User: The target is an acylphosphatase from Bacillales: MIHQHLVVHGKVQGVGFRAYTARQAANLNIRGWVRNHPEGTVEINAAGSAEAMEAFVRAVKKGPPGSRVDLVEITSLDVPLTDQTFTIRR

The starting antibody Fv is: VH: EVKLVESGGGLVKPGGSLKLSCAASGFKVYFTEMSWVRQTPEKRLEWVVSINPLGQTSYLDSVKGRFTVSRDNARNILYLQMTSLRSEDTAMYFCARLMVISSVDRNQGPVWGAGTSVTVSS VL: DVLMTQTPLSLPVSLGDQASISCRSSQTLLNAFGKNDLDWFLQKPGQSPKLLIYKASNRFSGVPDRFSGSGSGTDFTLKISRVEAEDLGVYYCFQDLKKPYTFGGGTKLEIK

In silico complex, binder last:
Amino acid sequence: MIHQHLVVHGKVQGVGFRAYTARQAANLNIRGWVRNHPEGTVEINAAGSAEAMEAFVRAVKKGPPGSRVDLVEITSLDVPLTDQTFTIRR
Amino acid sequence: EVKLVESGGGLVKPGGSLKLSCAASGFKVYFTEMSWVRQTPEKRLEWVVSINPLGQTSYLDSVKGRFTVSRDNARNILYLQMTSLRSEDTAMYFCARLMVISSVDRNQGPVWGAGTSVTVSS
Amino acid sequence: DVLMTQTPLSLPVSLGDQASISCRSSQTLLNAFGKNDLDWFLQKPGQSPKLLIYKASNRFSGVPDRFSGSGSGTDFTLKISRVEAEDLGVYYCFQDLKKPYTFGGGTKLEIK
Repeated sequence: MIHQHLVVHGKVQGVGFRAYTARQAANLNIRGWVRNHPEGTVEINAAGSAEAMEAFVRAVKKGPPGSRVDLVEITSLDVPLTDQTFTIRR
Repeated sequence: EVKLVESGGGLVKPGGSLKLSCAASGFKVYFTEMSWVRQTPEKRLEWVVSINPLGQTSYLDSVKGRFTVSRDNARNILYLQMTSLRSEDTAMYFCARLMVISSVDRNQGPVWGAGTSVTVSS
Repeated sequence: DVLMTQTPLSLPVSLGDQASISCRSSQTLLNAFGKNDLDWFLQKPGQSPKLLIYKASNRFSGVPDRFSGSGSGTDFTLKISRVEAEDLGVYYCFQDLKKPYTFGGGTKLEIK
């Protein structure tokens, strides 16, 4: 299981990014959460198999229609993610 | 435009304490894993500590219990509190973002400050 | 801990020579994505280290094409096809697969 923290920069708030992310996570059996950050970024905490996480990161870099993804900062985390589902947070 | 500036180094006696600061600009210190890396007088590079975006920390065994990494997200500053200093801790201390960051257009690389010197001597 | 062993420790060259630096790790550096978590840095005198090669073989932006990285698993090589004066300094390999992150001991590239 791979656990990664993502910070997504660009035109990524107000474009359905969180809902898009949750759909991608459900399709790929990714656990964790997504939220909007006050600085205008989207923050994602996600875990899954290595193959699922690669596909998930590719989907995040593409983003939903109407978005523009300029940069994705990715940090691999050593601590297991305990979330059982993927949720949208505040 | 991305920059890291360390401060707080100096000369201390064994058993002493110092607090290093690292001011970041061009990115937020809580977006990525941040690290302190030191370079000994023999020019060996040694990773010391990291703090990740979730605030979880990892330490080199020889500094565990003596060094504490922290950050002030509002001021965008990374800290290293050093206590019980030993002669072996003498080094140039760098604040660093060590990982290549992926983007749609291009990757952004590691960022190192210029370092701040710590000398532990009687 | 992952031990990183660089050879040689000192590499005297003439300008225009080909140079080769070896880095060997005590454990495989292949990550869960099938990539090698091995980077090469150059530290010129009075400067902080600068990235040359990441993930064993990828030249970082702005790095001249005379630099190349190769290898996988535990054995890695940095090559400089034609050494220039600006290439002089200390080269370090670095792994970030497992904490503690570790550097090689360094290879000083210097003029004969």

Reply: All structures and binding outcomes discussed here are computed predictions, not measurements.

User: Numbering each chain sequentially, what happens on mutating VH Lys28 to Gly?

Reply: Lys28, in CDR-H1, only grazes target Glu39. The design scores far below the starting antibody, our baseline, and has no reliable pose. So faint a contact hardly explains that, though glycine may loosen the loop.

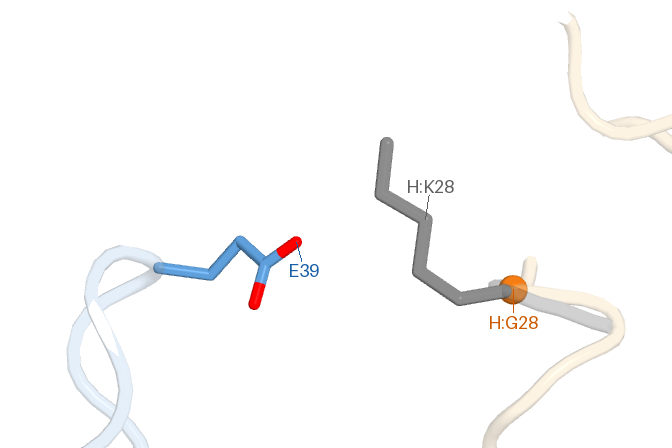
VH Lys28 to Gly near target Glu39, overlaid on the baseline pose, with the old side chain gray, the new residue orange and the target blue. Only one of the repeated predictions is pictured each time, with dashes for its possible hydrogen bonds; only those that persist from model to model count as bonds in the text.

User: What about VH Arg97 to His?

Reply: Arg97, at the base of CDR-H3, brushes target Glu73. The mutation is predicted to be very harmful. His97 makes no lasting target contact, and VH Thr32 stops packing against Glu73. Arginine may support the neighboring loops and supply a positive charge near this acid.

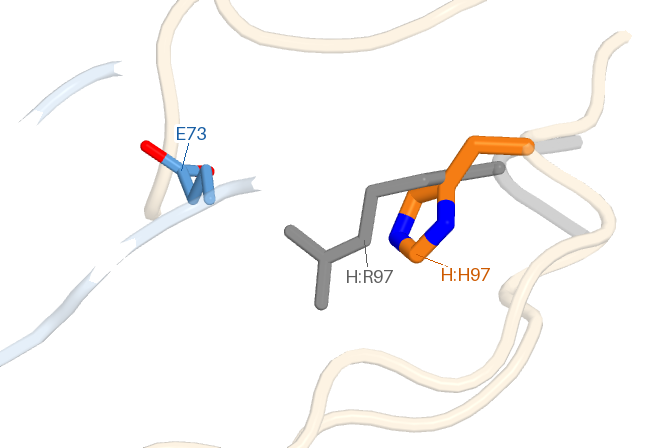
VH Arg97 to His, with target Glu73.

User: And VH Ser103 to Trp?

Reply: This CDR-H3 serine lightly touches target Asp70, Leu71 and Val72. The design ranks worse than the baseline. Tryptophan does rest against Leu71, but its bulk may fit poorly along the target's strand.

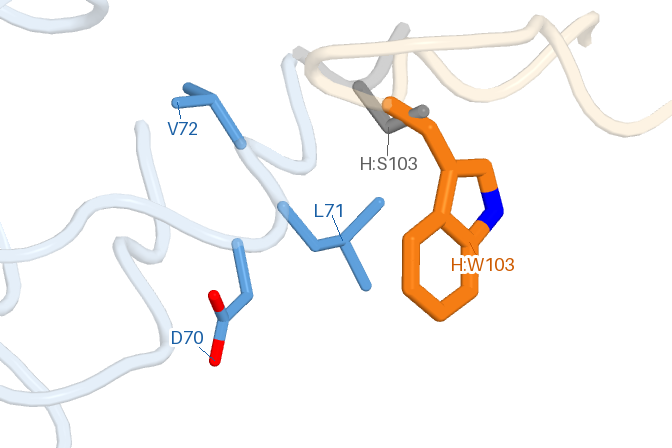
VH Ser103 to Trp, with target Asp70, Leu71 and Val72.

User: How does VL Lys99 to Thr fare?

Reply: Lys99, in CDR-L3, forms a salt bridge with target Asp78. With threonine, the antibody is predicted to bind far worse, and its placement becomes uncertain. A short, neutral side chain cannot make that charge pair, which may be part of the cost.

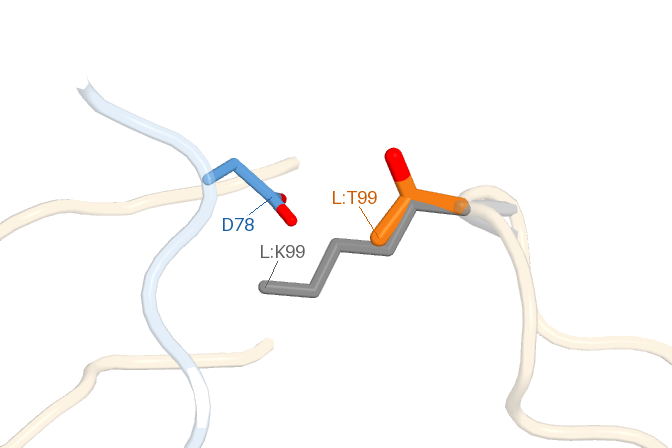
VL Lys99 to Thr near target Asp78, overlaid on the baseline pose.

User: What does VH Leu54 to Tyr do?

Reply: Leu54, in CDR-H2, sits against target His5 and Leu77. Tyrosine is predicted to diminish binding sharply. No dependable pose emerges, perhaps because the larger, rigid ring does not fit the leucine's space.

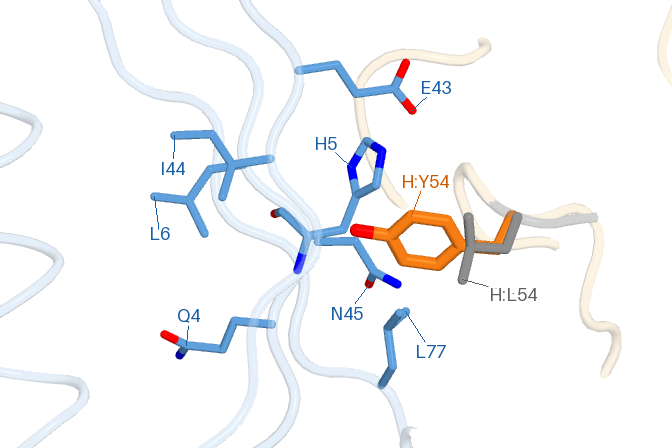
VH Leu54 to Tyr, overlaid on the baseline pose, with target residues including His5, Glu43, Asn45 and Leu77.

User: And VH Leu54 to Gln?

Reply: This replaces the same contacts with target His5 and Leu77. It scores far below the baseline, again without a trustworthy pose. Glutamine is nearer leucine's size but polar, so the two results suggest that both shape and hydrophobicity matter here.

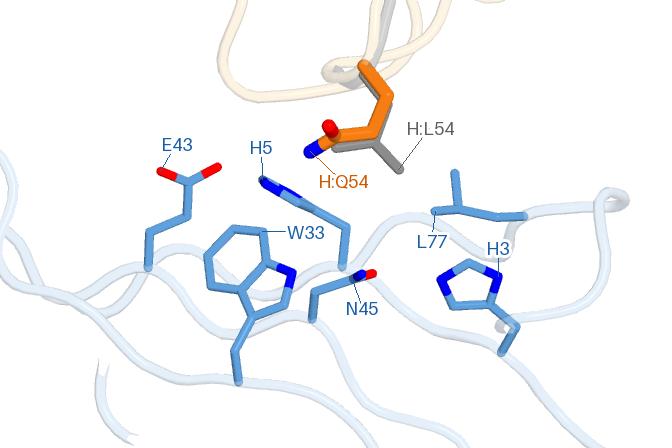
VH Leu54 to Gln, overlaid on the baseline pose, with target residues including His5, Trp33 and Leu77.

User: What happens with VL Phe33 to Arg?

Reply: This CDR-L1 ring lies against target Ile2 and the helix residues Ala50 and Glu54. The design ranks far worse and cannot be placed with confidence. Arginine could in principle pair with Glu54, but probably cannot replace the ring's nonpolar packing on Ile2 and Ala50.

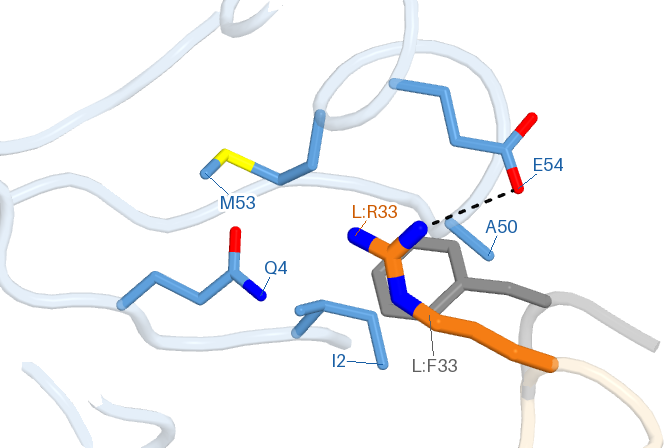
VL Phe33 to Arg, with target residues including Ile2, Ala50 and Glu54.

User: And next door, VL Ala32 to Gly?

Reply: Ala32 packs against target Ile2. The mutation is predicted to be harmless, with no clear gain, so the baseline stays. Glycine just skims Ile2 and Ala50, while VL Phe33 picks up target Gln4, possibly offsetting the lost methyl group.

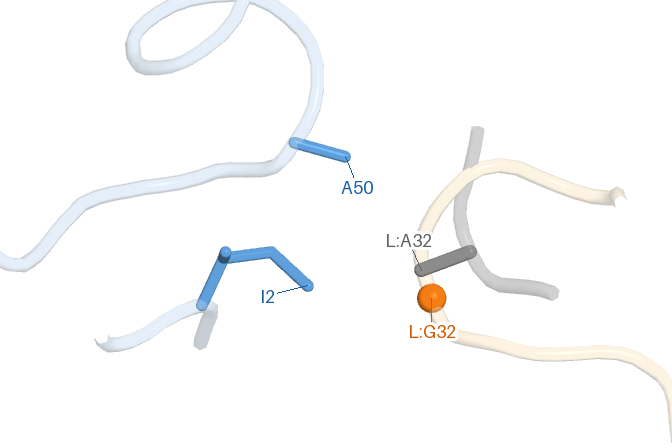
VL Ala32 to Gly, with target Ile2 and Ala50.

User: What about VH Val104 to Pro together with VH Asp105 to Asn?

Reply: In CDR-H3, Val104 rests on target Val69 and Asp70, while Asp105 has no consistent target contact. The pair scores above the baseline, and both mutations carry forward. Pro104 keeps the valine's contacts, Asn105 still makes none, and the salt bridge from VL Lys99 to target Asp78 drops out, so that bridge appears dispensable here. Proline may stiffen the loop, or asparagine may ease repulsion from an acidic surface, but their effects cannot be separated.

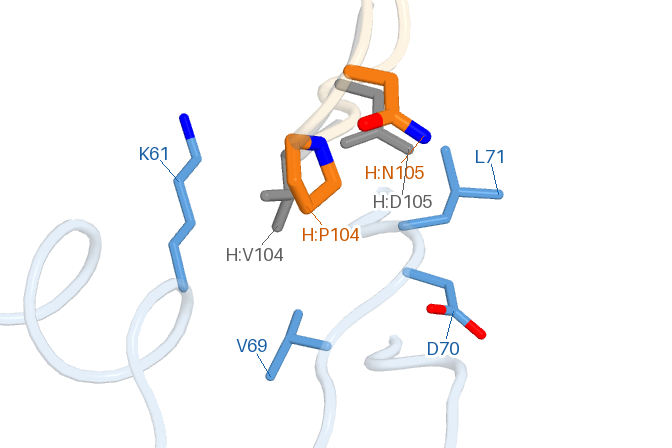
VH Val104 to Pro and Asp105 to Asn, with target Lys61, Val69, Asp70 and Leu71.

User: How does VH Ser102 to Asn compare with that baseline?

Reply: Ser102, in CDR-H3, hydrogen-bonds to target Lys61 and pairs backbone to backbone with target Val72. This design is predicted to bind worse. Asn102 loses those bonds and only grazes Lys61, Leu71 and Val72, although VL Lys99 regains its salt bridge. The amide may sit awkwardly beside the strand.

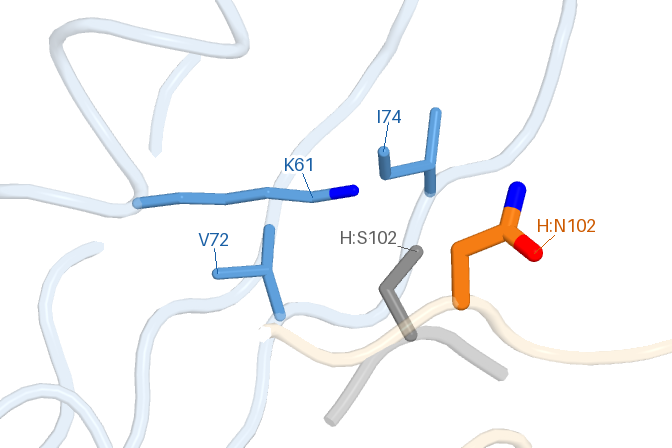
VH Ser102 to Asn, with target Lys61, Val72 and Ile74.

User: What about VH Ser103 to Asp with VL Lys99 to Tyr?

Reply: In this baseline, Ser103 hydrogen-bonds to the backbone of target Asp70 and packs against Leu71, while Lys99 only brushes target Asp78. The combination ranks far worse, leaving no convincing pose. Aspartate may be repelled by Asp70, and tyrosine removes a positive charge near Asp78. Either or both could be responsible.

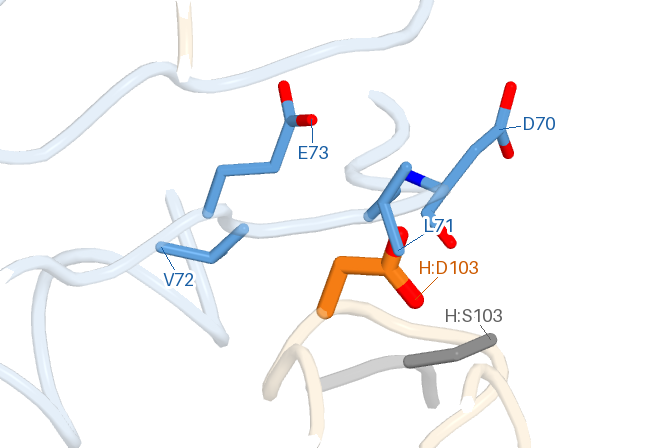
VH Ser103 to Asp, overlaid on the baseline pose, with target Asp70, Leu71, Val72 and Glu73.

User: And VH Glu33 to Asp with VH Pro53 to Thr?

Reply: Glu33, in CDR-H1, has slight contact with target Thr75, and Pro53, in CDR-H2, nestles against target His5 and Thr75. Together the mutations are predicted to diminish binding greatly, and the pose is unresolved. Losing proline could relax the turn that presents VH Leu54, but the shortened acid may matter too.

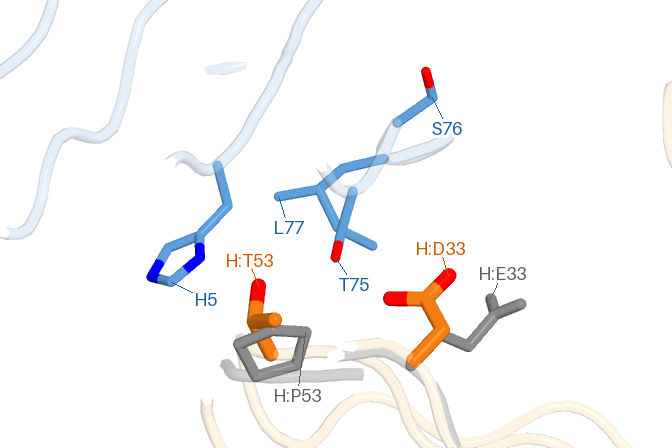
VH Pro53 to Thr and Glu33 to Asp, overlaid on the baseline pose, with target His5, Thr75, Ser76 and Leu77.

User: What comes of VH Asn52 to Tyr?

Reply: Asn52, in CDR-H2, lies against target Leu77. The design scores level with the baseline and is not kept. Tyrosine reaches target Thr75 as well as Leu77, and the VL Lys99 salt bridge returns. However, VH Leu54 loses Leu77 and VL Ala32 loses target Ile2, so gains and losses seem to cancel.

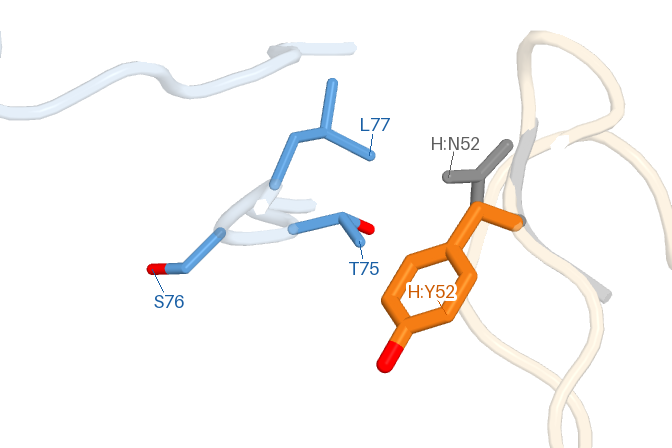
VH Asn52 to Tyr, with target Thr75, Ser76 and Leu77.

User: How about VH Glu33 to Arg with VL Phe33 to Ile?

Reply: VH Glu33 skims target Thr75, and VL Phe33 covers target Ile2, Ala50 and Glu54. This design falls far below the baseline, with no credible pose. Isoleucine is hydrophobic but lacks the broad ring, a loss that would fit the earlier arginine result at that position. The VH charge reversal could also be responsible.

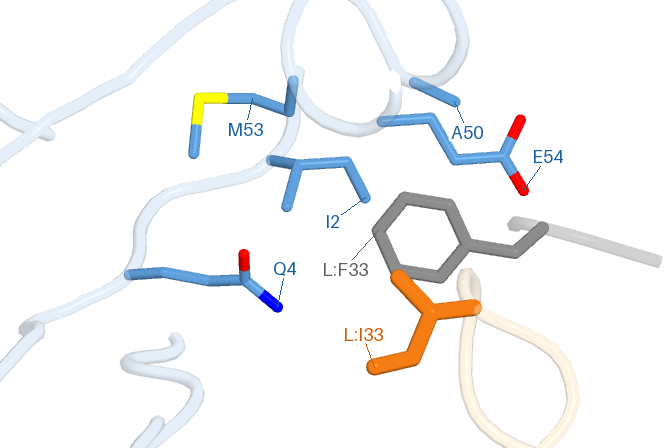
VL Phe33 to Ile, with target residues including Ile2, Ala50 and Glu54.

User: What does VH Phe31 to His do?

Reply: Here Phe31, in CDR-H1, spreads across target Val7, His9, His37, Glu39, Thr41 and Glu73. Histidine is predicted to boost binding, and this becomes the baseline. It packs more narrowly, on Val7, Glu39 and Glu73, but hydrogen-bonds to both glutamates. A ring with polar nitrogens probably suits these acids better than a purely nonpolar one.

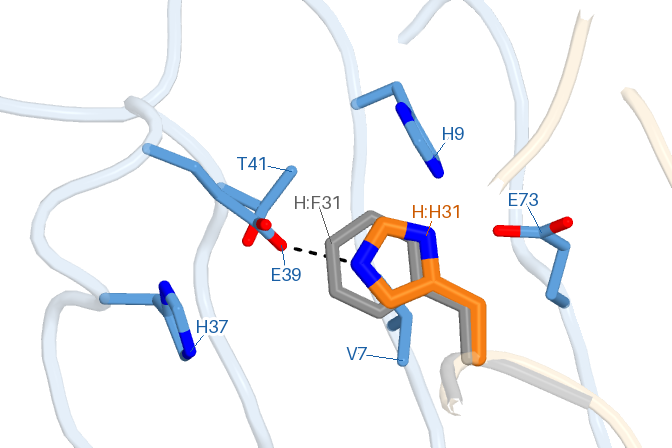
VH Phe31 to His, with target Val7, His9, His37, Glu39, Thr41 and Glu73.

User: And VH Ser102 to Ile?

Reply: Ser102 still bonds to target Lys61 and the Val72 backbone. The design ranks about the same, so serine stays. Isoleucine loses both bonds and merely brushes Lys61. The contacts do not explain why this is tolerated when asparagine, on an earlier baseline, was not.

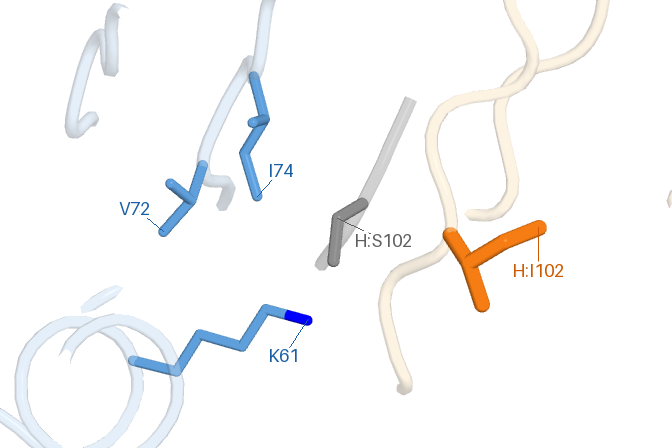
VH Ser102 to Ile, with target Lys61, Val72 and Ile74.

User: What about VH Ser102 to Val?

Reply: The same bonds to target Lys61 and Val72 are at stake. The mutation is predicted to be neutral and is not carried forward. Valine packs against Lys61 and keeps the backbone bond to Val72. Together with isoleucine, it suggests that the serine hydroxyl is optional and branched nonpolar side chains are acceptable.

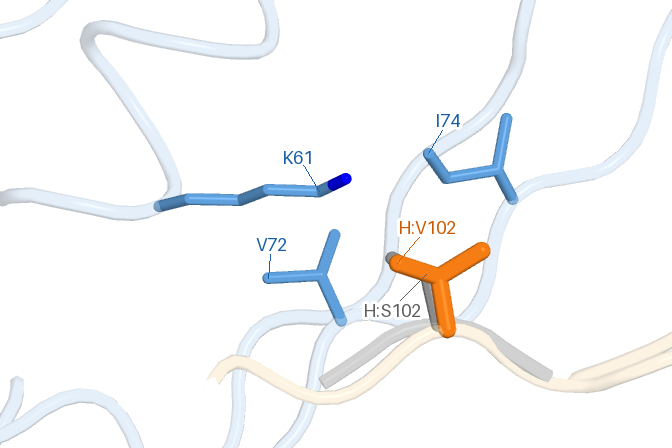
VH Ser102 to Val, with target Lys61, Val72 and Ile74.

User: How does VH Thr32 to Arg fare?

Reply: Thr32, in CDR-H1, rests against target Glu73. The mutation is predicted to be helpful and joins the baseline. Arginine keeps that packing and adds a salt bridge to Glu73. The charge pair apparently outweighs some losses in CDR-H3, where Ile101 leaves target Leu71, Ser102 loses its backbone bond to Val72, and Pro104 leaves Val69.

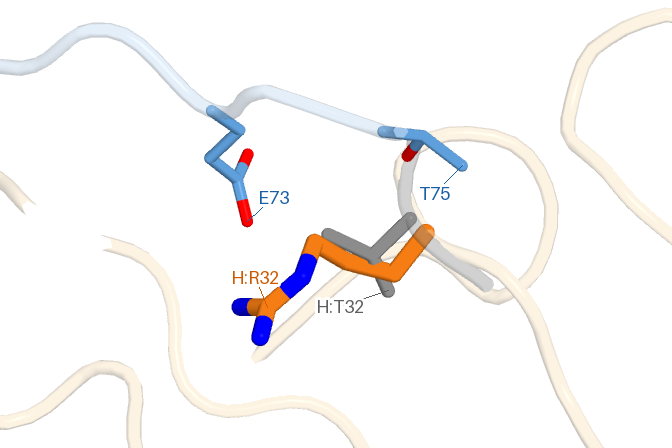
VH Thr32 to Arg, with target Glu73 and Thr75.

User: Which design is best overall?

Reply: The one combining Phe31 to His, Thr32 to Arg, Val104 to Pro and Asp105 to Asn, all in VH. It is predicted to bind far better than the start, with a confidently modelled interface.

Its sequence is: VH: EVKLVESGGGLVKPGGSLKLSCAASGFKVYHREMSWVRQTPEKRLEWVVSINPLGQTSYLDSVKGRFTVSRDNARNILYLQMTSLRSEDTAMYFCARLMVISSPNRNQGPVWGAGTSVTVSS VL: DVLMTQTPLSLPVSLGDQASISCRSSQTLLNAFGKNDLDWFLQKPGQSPKLLIYKASNRFSGVPDRFSGSGSGTDFTLKISRVEAEDLGVYYCFQDLKKPYTFGGGTKLEIK

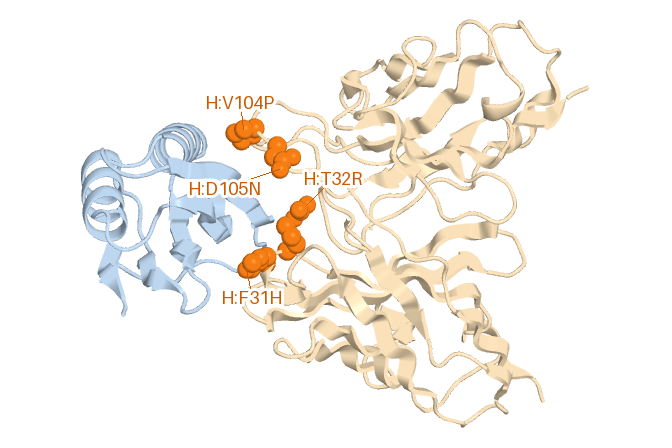
The whole final complex, with the target pale blue, the antibody pale orange and the mutated side chains as orange spheres.

User: What does this target want from a binder?

Reply: The predictions favor hydrogen-bond donors and positive charge facing its acids. VH Tyr30 and His31 bond to target Glu39, while His31 and Arg32 engage target Glu73. VL Lys99 pairs with target Asp78, though that bridge comes and goes.

They also favor closely fitted nonpolar side chains: VH Pro53 on target His5 and Thr75, VH Leu54 on target His5 and Leu77, and the VL Phe33 ring on target Ile2, Ala50 and Glu54. In CDR-H3, Ile101 meets target Glu73, Ser102 and Pro104 meet Lys61, and Gln108 meets Leu71. Pro104 and Asn105 are favored as a pair.

There is some latitude at VL 32, VH 52 and VH 102. The predictions argue against tyrosine or glutamine at VH 54, arginine at VL 33, asparagine at VH 102, tryptophan at VH 103 and threonine at VL 99. They also favor keeping VH Lys28 and Arg97, whose replacement is costly even though they scarcely touch the target.